Mutating an antibody Fv against a flagellar and swarming motility protein

The target is the flagellar and swarming motility protein of an unclassified Yonginvirus: MSKQLFEVSEENGTKHSINAAHVVAVVDNGDKGSAIVFGFGGSLNVKESYRSVRGYVKKGLAVAGDTDAE

The starting Fv, numbered sequentially along each chain, with H: and L: marking heavy and light residues and target residues left unprefixed: VH: QVQLVQSGAEVRKPGASVTVSCKTSGYTFTYGLVVWVRQAPGQGLEWMGVIDPYDGNPYFAQKFKGRVTLTRDTSTSTVFMELSSLRSDDTAIYYCARLSFEFRGGTLVQRLEFWGQGTLVTVSS VL: DIVMTQSPLSLPVTPGEAASISCRSSQSLLDSSGKYLIDWYLQKPGQSPQLLIYLVSNRATGVPHRFSGSGSGTEFTLKISRVEAEDVGVYYCMQNLNQSTFGQGTKVEIK

This is the structural model for those sequences.
Amino acid sequence: MSKQLFEVSEENGTKHSINAAHVVAVVDNGDKGSAIVFGFGGSLNVKESYRSVRGYVKKGLAVAGDTDAE
Amino acid sequence: QVQLVQSGAEVRKPGASVTVSCKTSGYTFTYGLVVWVRQAPGQGLEWMGVIDPYDGNPYFAQKFKGRVTLTRDTSTSTVFMELSSLRSDDTAIYYCARLSFEFRGGTLVQRLEFWGQGTLVTVSS
Amino acid sequence: DIVMTQSPLSLPVTPGEAASISCRSSQSLLDSSGKYLIDWYLQKPGQSPQLLIYLVSNRATGVPHRFSGSGSGTEFTLKISRVEAEDVGVYYCMQNLNQSTFGQGTKVEIK
Repeated sequence: MSKQLFEVSEENGTKHSINAAHVVAVVDNGDKGSAIVFGFGGSLNVKESYRSVRGYVKKGLAVAGDTDAE
Repeated sequence: QVQLVQSGAEVRKPGASVTVSCKTSGYTFTYGLVVWVRQAPGQGLEWMGVIDPYDGNPYFAQKFKGRVTLTRDTSTSTVFMELSSLRSDDTAIYYCARLSFEFRGGTLVQRLEFWGQGTLVTVSS
Repeated sequence: DIVMTQSPLSLPVTPGEAASISCRSSQSLLDSSGKYLIDWYLQKPGQSPQLLIYLVSNRATGVPHRFSGSGSGTEFTLKISRVEAEDVGVYYCMQNLNQSTFGQGTKVEIK
């Protein structure tokens, strides 16, 4: 598995494996979770909180950052 | 009073680089993405890339990967687009635009409502 | 690559006449949230593009009600019920599903 991947779920339980490098923004949806905005376009509403998803993205980018830190 | 004010027109020779700045005001700089779009003379609009000013994370259209660099300076609320290895077909007006987000009825709405005035870049021998 | 094809490319109109611009995508613009990711822009002569309609049919702030959008799947339409002189310019559709791309533009002119 790529270390850049993290798992999130839609409210209906559908699971997604997300590449942190494809995330360009995370938008807070309060107690309904958050939305992930993709650099290639579109978005995904997820039940995970803004804080959790930001943490997942930061962790995934830290692995990519080791690669990009050349 | 959201405003995006771009730097002035540029003239370059083929093979050079150019940087266009986009100074923002009237909103919190780190809220909302900045998109870059260009328009060659007499032609349509072409999406180039996007940057999140919060962390400086960019995403590029495939056509421009390797030639476009997007950066920002939070102290001046300014985004920068650098295009390298210029060719004559890079002659265009370059626009910055703010992508804003809003939840409406549980749906994330994305809008490019605010545009800079455009910056003409001319690439000629 | 999602190709956006507009028709007509040139649309001369008489003031007060209705106008219709179509946009066809090379694949469905439906996202996972059940929305079609297509917007419409107007670029008036000498100006930057301005958002007109977002997500098929929603008017942007300050856009007159004579502008309306519709469509689904791969077929989308912008209508102007009564064209006014200020409506001249080039209209673009844009998809936002994958690597945002614009249609070629439709130039609306008063004849």

All structures and outcomes here are computed predictions, not measurements, and real binding may differ.

Compare the H:L108N + L:L97V design with the starting Fv, our incumbent: which is predicted to bind more tightly? The incumbent is, and it stays. H:Leu108 in CDR-H3 rests against Val27 and Ala35 on the target's strands, while L:Leu97 in CDR-L3 only grazes Phe40, Gly41 and Gly42. The mutant cannot be placed reliably on the target. Putting polar asparagine against a nonpolar patch is a plausible cause, but the effects of the two mutations cannot be separated.

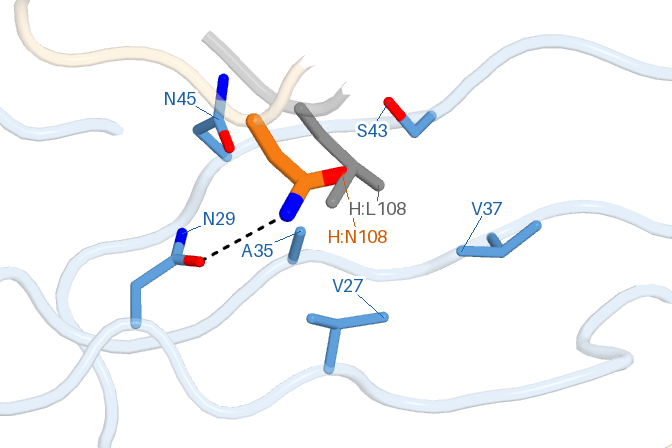
H:L108N, with the old side chain in gray, the new one in orange, and target Val27, Asn29, Ala35, Val37, Ser43 and Asn45 in blue. Throughout, dashed lines are the polar contacts of just the one model drawn; the description keeps to bonds found in a majority of the models.

Would ordering L:D31E give you a better binder than the incumbent? No, an equivalent one is predicted, so the mutation is left out. L:Asp31 in CDR-L1 has no consistent contact with the target. Glutamate keeps the charge and reaches a little farther, just brushing Ser43, which seems too little to matter.

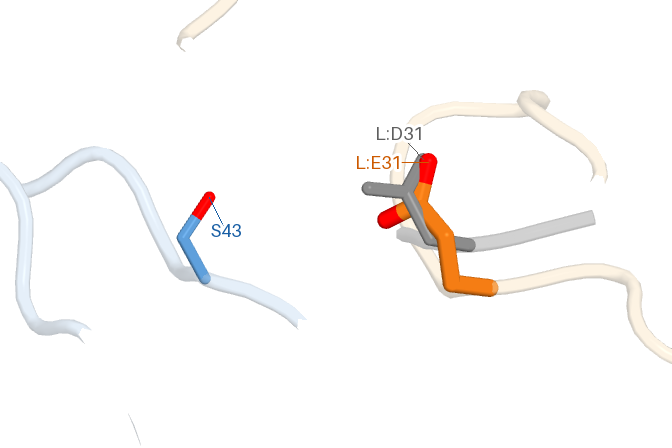
L:D31E, shown with target Ser43.

Is L:L37N expected to increase affinity? No; no real change is expected, and the incumbent stands. L:Leu37 in CDR-L1 skims Gly42, and the polar asparagine makes no lasting contact. That light touch apparently contributes little.

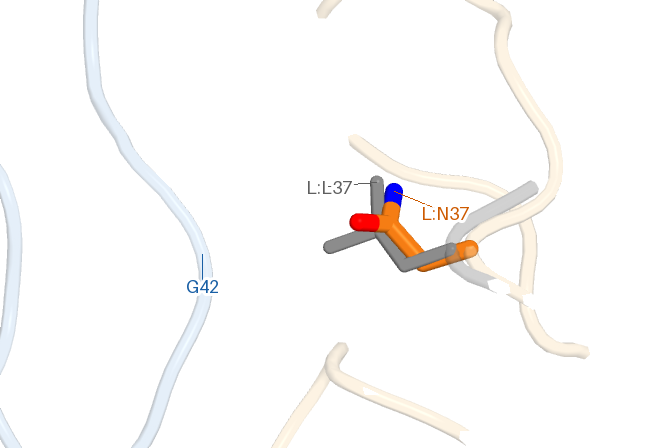
L:L37N, shown with target Gly42.

Is binding lost with H:F103W + L:S33Q? No, a large gain is predicted, and this design becomes the incumbent. H:Phe103 in CDR-H3 lies against Val27, Asn29 and Ala35. Tryptophan keeps those contacts, extends to Asp28 and Asn45, and hydrogen-bonds to the Asp28 backbone. In CDR-L1, L:Ser33 has no stable partner, whereas glutamine hydrogen-bonds to Asn45 and the Ser43 backbone. Tryptophan offers a broader ring with an NH donor and glutamine a longer polar reach, so either or both could account for the gain.

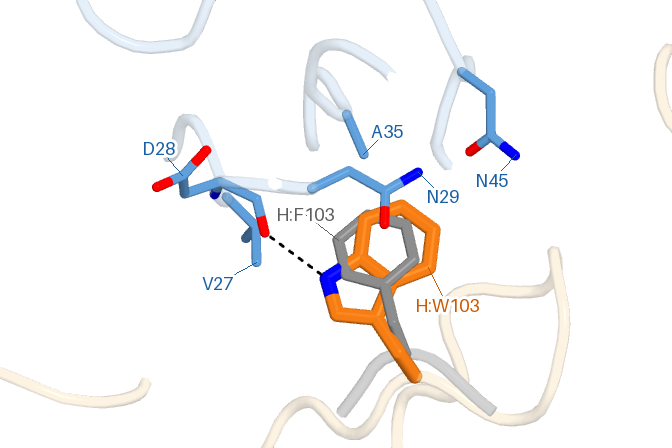
H:F103W, shown with target Val27, Asp28, Asn29, Ala35 and Asn45.

How is binding affected by H:W103H? Very negatively, in the prediction, so tryptophan stays. H:Trp103 covers the strand surface around Val27 and Ala35 and bonds to the Asp28 backbone; with histidine, no dependable bound arrangement emerges. Histidine can also donate a hydrogen bond, but it is smaller and more polar than tryptophan or phenylalanine, which suggests that this site needs a broad hydrophobic ring.

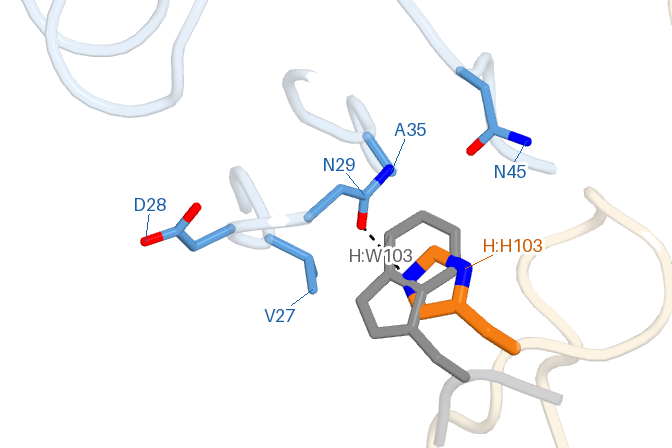
H:W103H, shown with target Val27, Asp28, Asn29, Ala35 and Asn45.

What's the binding verdict on H:Y54G? Indifferent: no real change is predicted, and the incumbent is kept. H:Tyr54 in CDR-H2 leans on Arg54 in a target helix, and glycine gives up that contact. Since the whole ring can go at no evident cost, this contact probably carries little of the interface.

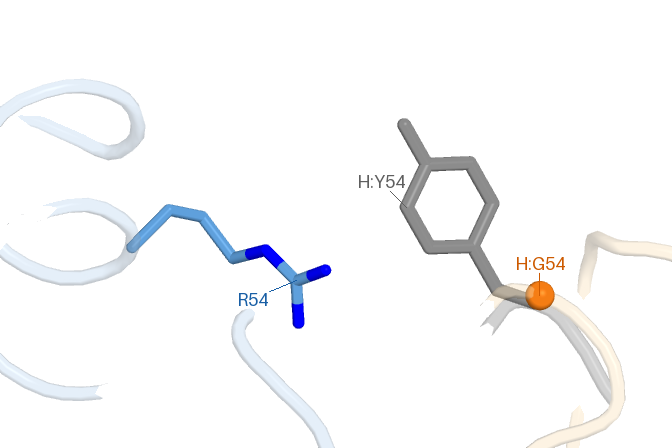
H:Y54G, shown with target Arg54.

Compare the L:L37F design with the incumbent: which is modelled as the tighter binder? The incumbent, so leucine remains. Where L:Leu37 hardly reaches Gly42, phenylalanine presses against it. Meanwhile L:Gln33 loses its hydrogen bond to the Ser43 backbone and gains packing and a hydrogen bond with Glu10. As the smaller asparagine is tolerated at this position, the likely trouble is bulk that redirects the nearby glutamine.

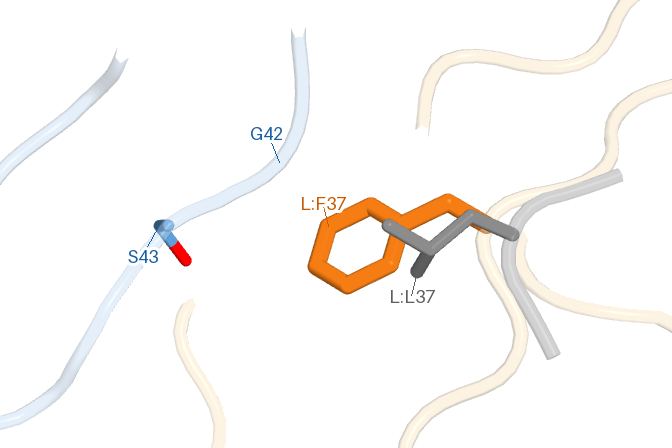
L:L37F, shown with target Gly42 and Ser43.

Would ordering L:Q33L give you a better binder than you have now? No, a worse one is predicted, and glutamine is retained. L:Gln33 hydrogen-bonds to Asn45 and the Ser43 backbone, while leucine merely brushes Asn45. Leucine is similar in size but has no amide, so the position appears to depend on hydrogen bonding more than on filling space.

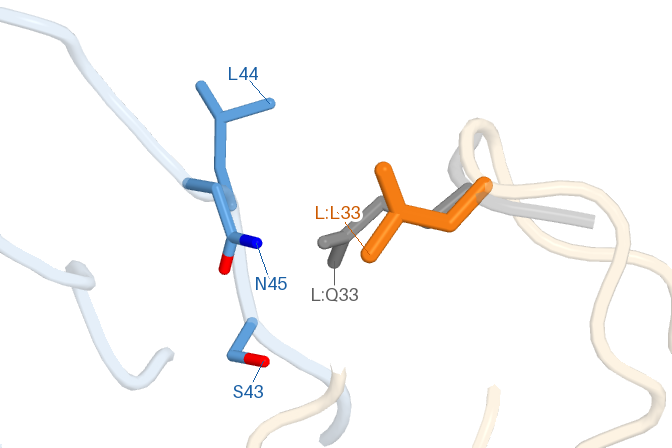
L:Q33L, shown with target Ser43, Leu44 and Asn45.

Is L:S100T expected to increase affinity? Yes, an increase is expected, and the mutation joins the incumbent. L:Ser100 in CDR-L3 lightly touches Phe40 in a target loop, and threonine touches Phe40 and Gly41 just as lightly. These contacts do not explain the gain, though the added methyl group might help settle the binder's loop.

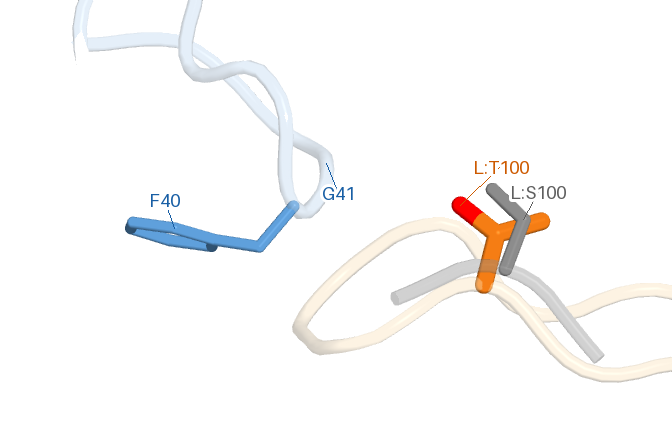
L:S100T, shown with target Phe40 and Gly41.

Is binding lost with H:D55L? No, it is predicted to be preserved, but without a gain the mutation is not adopted. H:Asp55 in CDR-H2 makes no persistent contact. Leucine settles against Lys58, and H:Asn57 now meets the helical Leu61. As with H:Y54G, changing the packing on this part of the target seems to count for little.

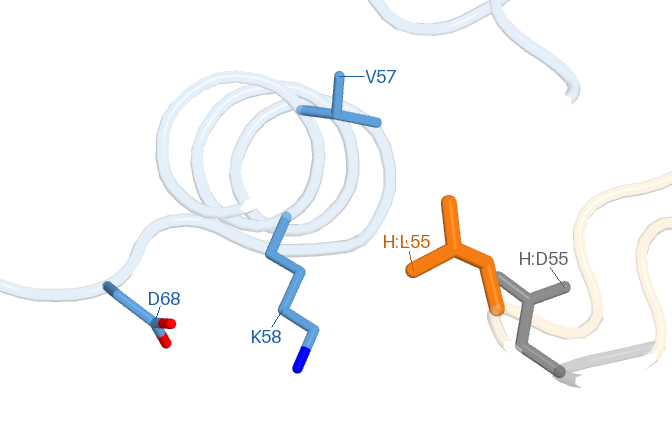
H:D55L, shown with target Val57, Lys58 and Asp68.

How is binding affected by H:D52N? Positively, by prediction, and this design takes over as incumbent. H:Asp52 in CDR-H2 only grazes Val24 and Ala25, whereas asparagine hydrogen-bonds to the Val24 backbone. Elsewhere, L:Gln33 gains packing against Leu44 and H:Leu33 loses its packing against Ala25. Asparagine keeps aspartate's shape while dropping the charge and adding a donor, which probably suits the backbone of this nonpolar strand.

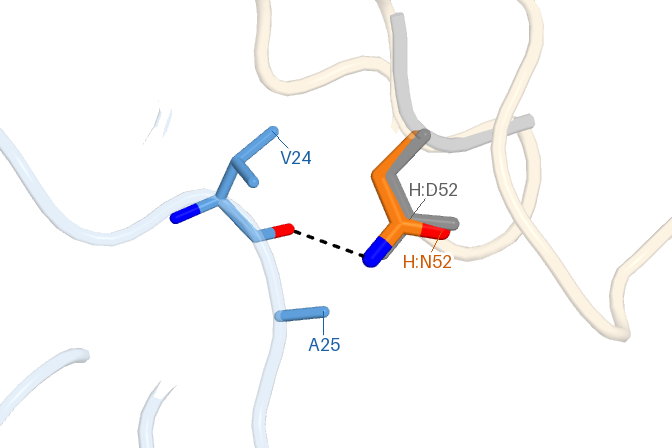
H:D52N, shown with target Val24 and Ala25.

What's the binding verdict on H:N52I? Unfavorable: much weaker binding is predicted, and asparagine stays. Isoleucine sits against Val24, but its side chain cannot form the backbone hydrogen bond that H:Asn52 makes. H:Asn57 also loses its bond to the Val23 backbone, and H:Tyr59 its packing against His22. A branched, nonpolar residue here seems to unsettle the fit of the surrounding CDR-H2.

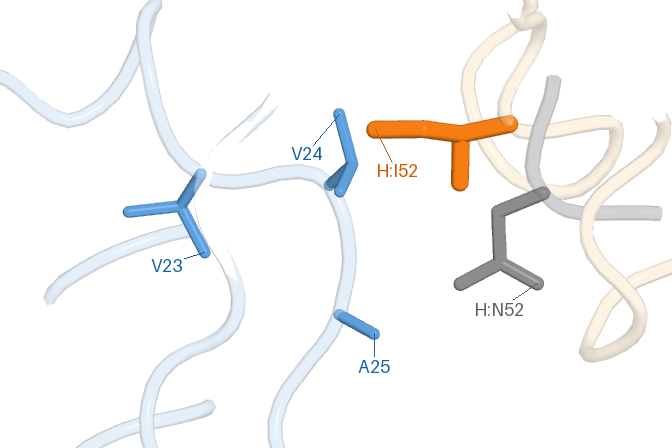
H:N52I, shown with target Val23, Val24 and Ala25.

Compare the L:N96Y design with the incumbent: which binds more tightly? Neither; they look equivalent in the prediction, so the incumbent holds. L:Asn96 in CDR-L3 lies against Gly41 and pairs backbone to backbone with Gly42. Tyrosine loses the packing but keeps the hydrogen bond, which needs no particular side chain and may explain the tolerance. Elsewhere, L:Gln33 gains a hydrogen bond to Asn45, perhaps offsetting the loss of H:Phe101's contact with Ala25 and H:Gln110's bond to the Gly42 backbone.

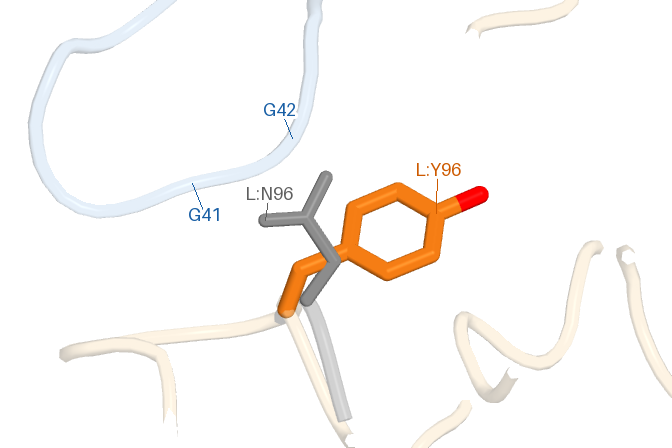
L:N96Y, shown with target Gly41 and Gly42.

Would ordering H:V50R give you a better binder? No, a worse one is expected, and valine is kept. H:Val50 in CDR-H2 has only faint contact with Val24 and Gly39. Arginine reaches the target loop, resting on Gly39 and hydrogen-bonding to its backbone. The added contacts do not explain the decline; fitting a long, charged side chain into largely nonpolar surroundings may cost more than they return.

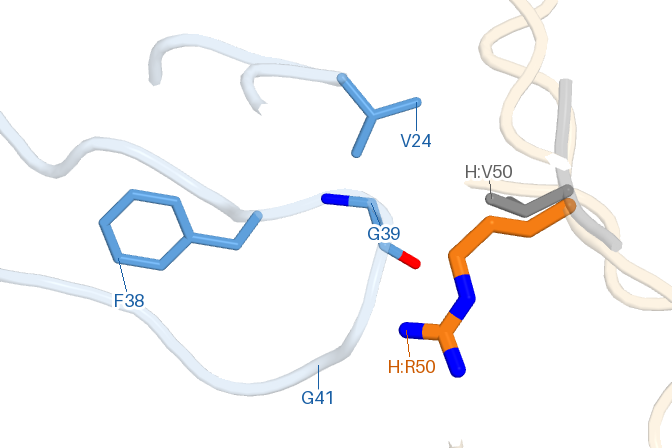
H:V50R, shown with target Val24, Phe38, Gly39 and Gly41.

Is H:Q110N + L:N98A expected to increase affinity? No; a large decrease is expected, and neither mutation is kept. H:Gln110 in CDR-H3 hydrogen-bonds to the Gly42 backbone, while the shorter asparagine only skims Val37 and Gly42. In CDR-L3, L:Asn98 and its alanine replacement both just brush Phe40. The lost bond is a tempting explanation, but the mutations come together, and L:N96Y loses the same bond without a net penalty. An effect of alanine on the shape of CDR-L3 is also possible.

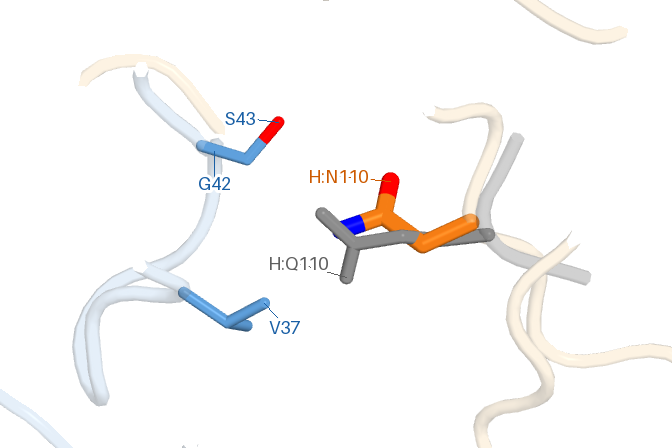
H:Q110N, shown with target Val37, Gly42 and Ser43.

The best design overall carries H:D52N + H:F103W + L:S33Q + L:S100T. It is predicted to bind far better than the starting Fv, and its interface is modelled with confidence.

Its sequence is: VH: QVQLVQSGAEVRKPGASVTVSCKTSGYTFTYGLVVWVRQAPGQGLEWMGVINPYDGNPYFAQKFKGRVTLTRDTSTSTVFMELSSLRSDDTAIYYCARLSFEWRGGTLVQRLEFWGQGTLVTVSS VL: DIVMTQSPLSLPVTPGEAASISCRSSQSLLDSQGKYLIDWYLQKPGQSPQLLIYLVSNRATGVPHRFSGSGSGTEFTLKISRVEAEDVGVYYCMQNLNQTTFGQGTKVEIK

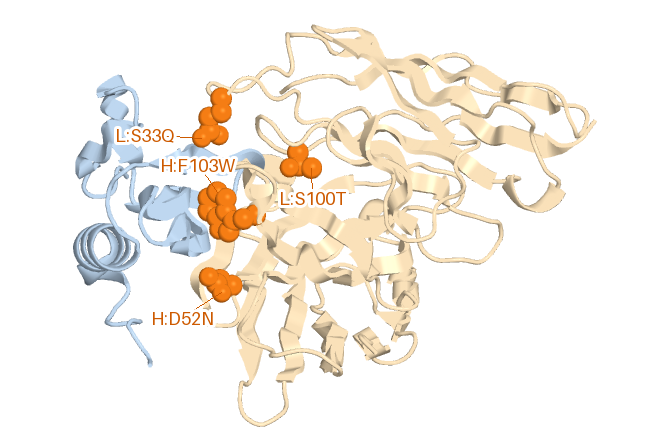
The whole final complex, with the target in pale blue, the binder in pale orange, and the side chains that differ from the start as orange spheres.

Against this target, the predictions favor hydrophobic cover from CDR-H3 over the strand residues Ala25, Val27, Ala35 and Val37. H:Phe101, H:Trp103 and H:Leu108 supply it, with the large ring of H:Trp103 also bonding to the Asp28 backbone.

Around that patch, they favor neutral amides that can reach the target's backbone: H:Asn52 at Val24, L:Gln33 at Ser43 and Asn45, and, less certainly, H:Gln110 at Gly42. H:Asn57 bonds to the Val23 backbone and H:Tyr59 rests on His22, Gly39 and Phe40, though neither is tested by mutation. CDR-L3 holds Phe40 and Gly42 through the backbones of L:Gln99 and L:Asn96, and L:Thr100 is preferred to serine for reasons the contacts leave unclear.

The predictions disfavor a smaller, polar ring in place of H:Trp103, aliphatic replacements for H:Asn52 or L:Gln33, a bulky ring in place of L:Leu37, and a long, charged residue in place of H:Val50. Making H:Leu108 polar or shortening H:Gln110 also looks risky, although each is tried only alongside another mutation. Changing the packing on Arg54 or Lys58 makes little difference to predicted binding, so an added contact is not in itself a reason to keep a mutation.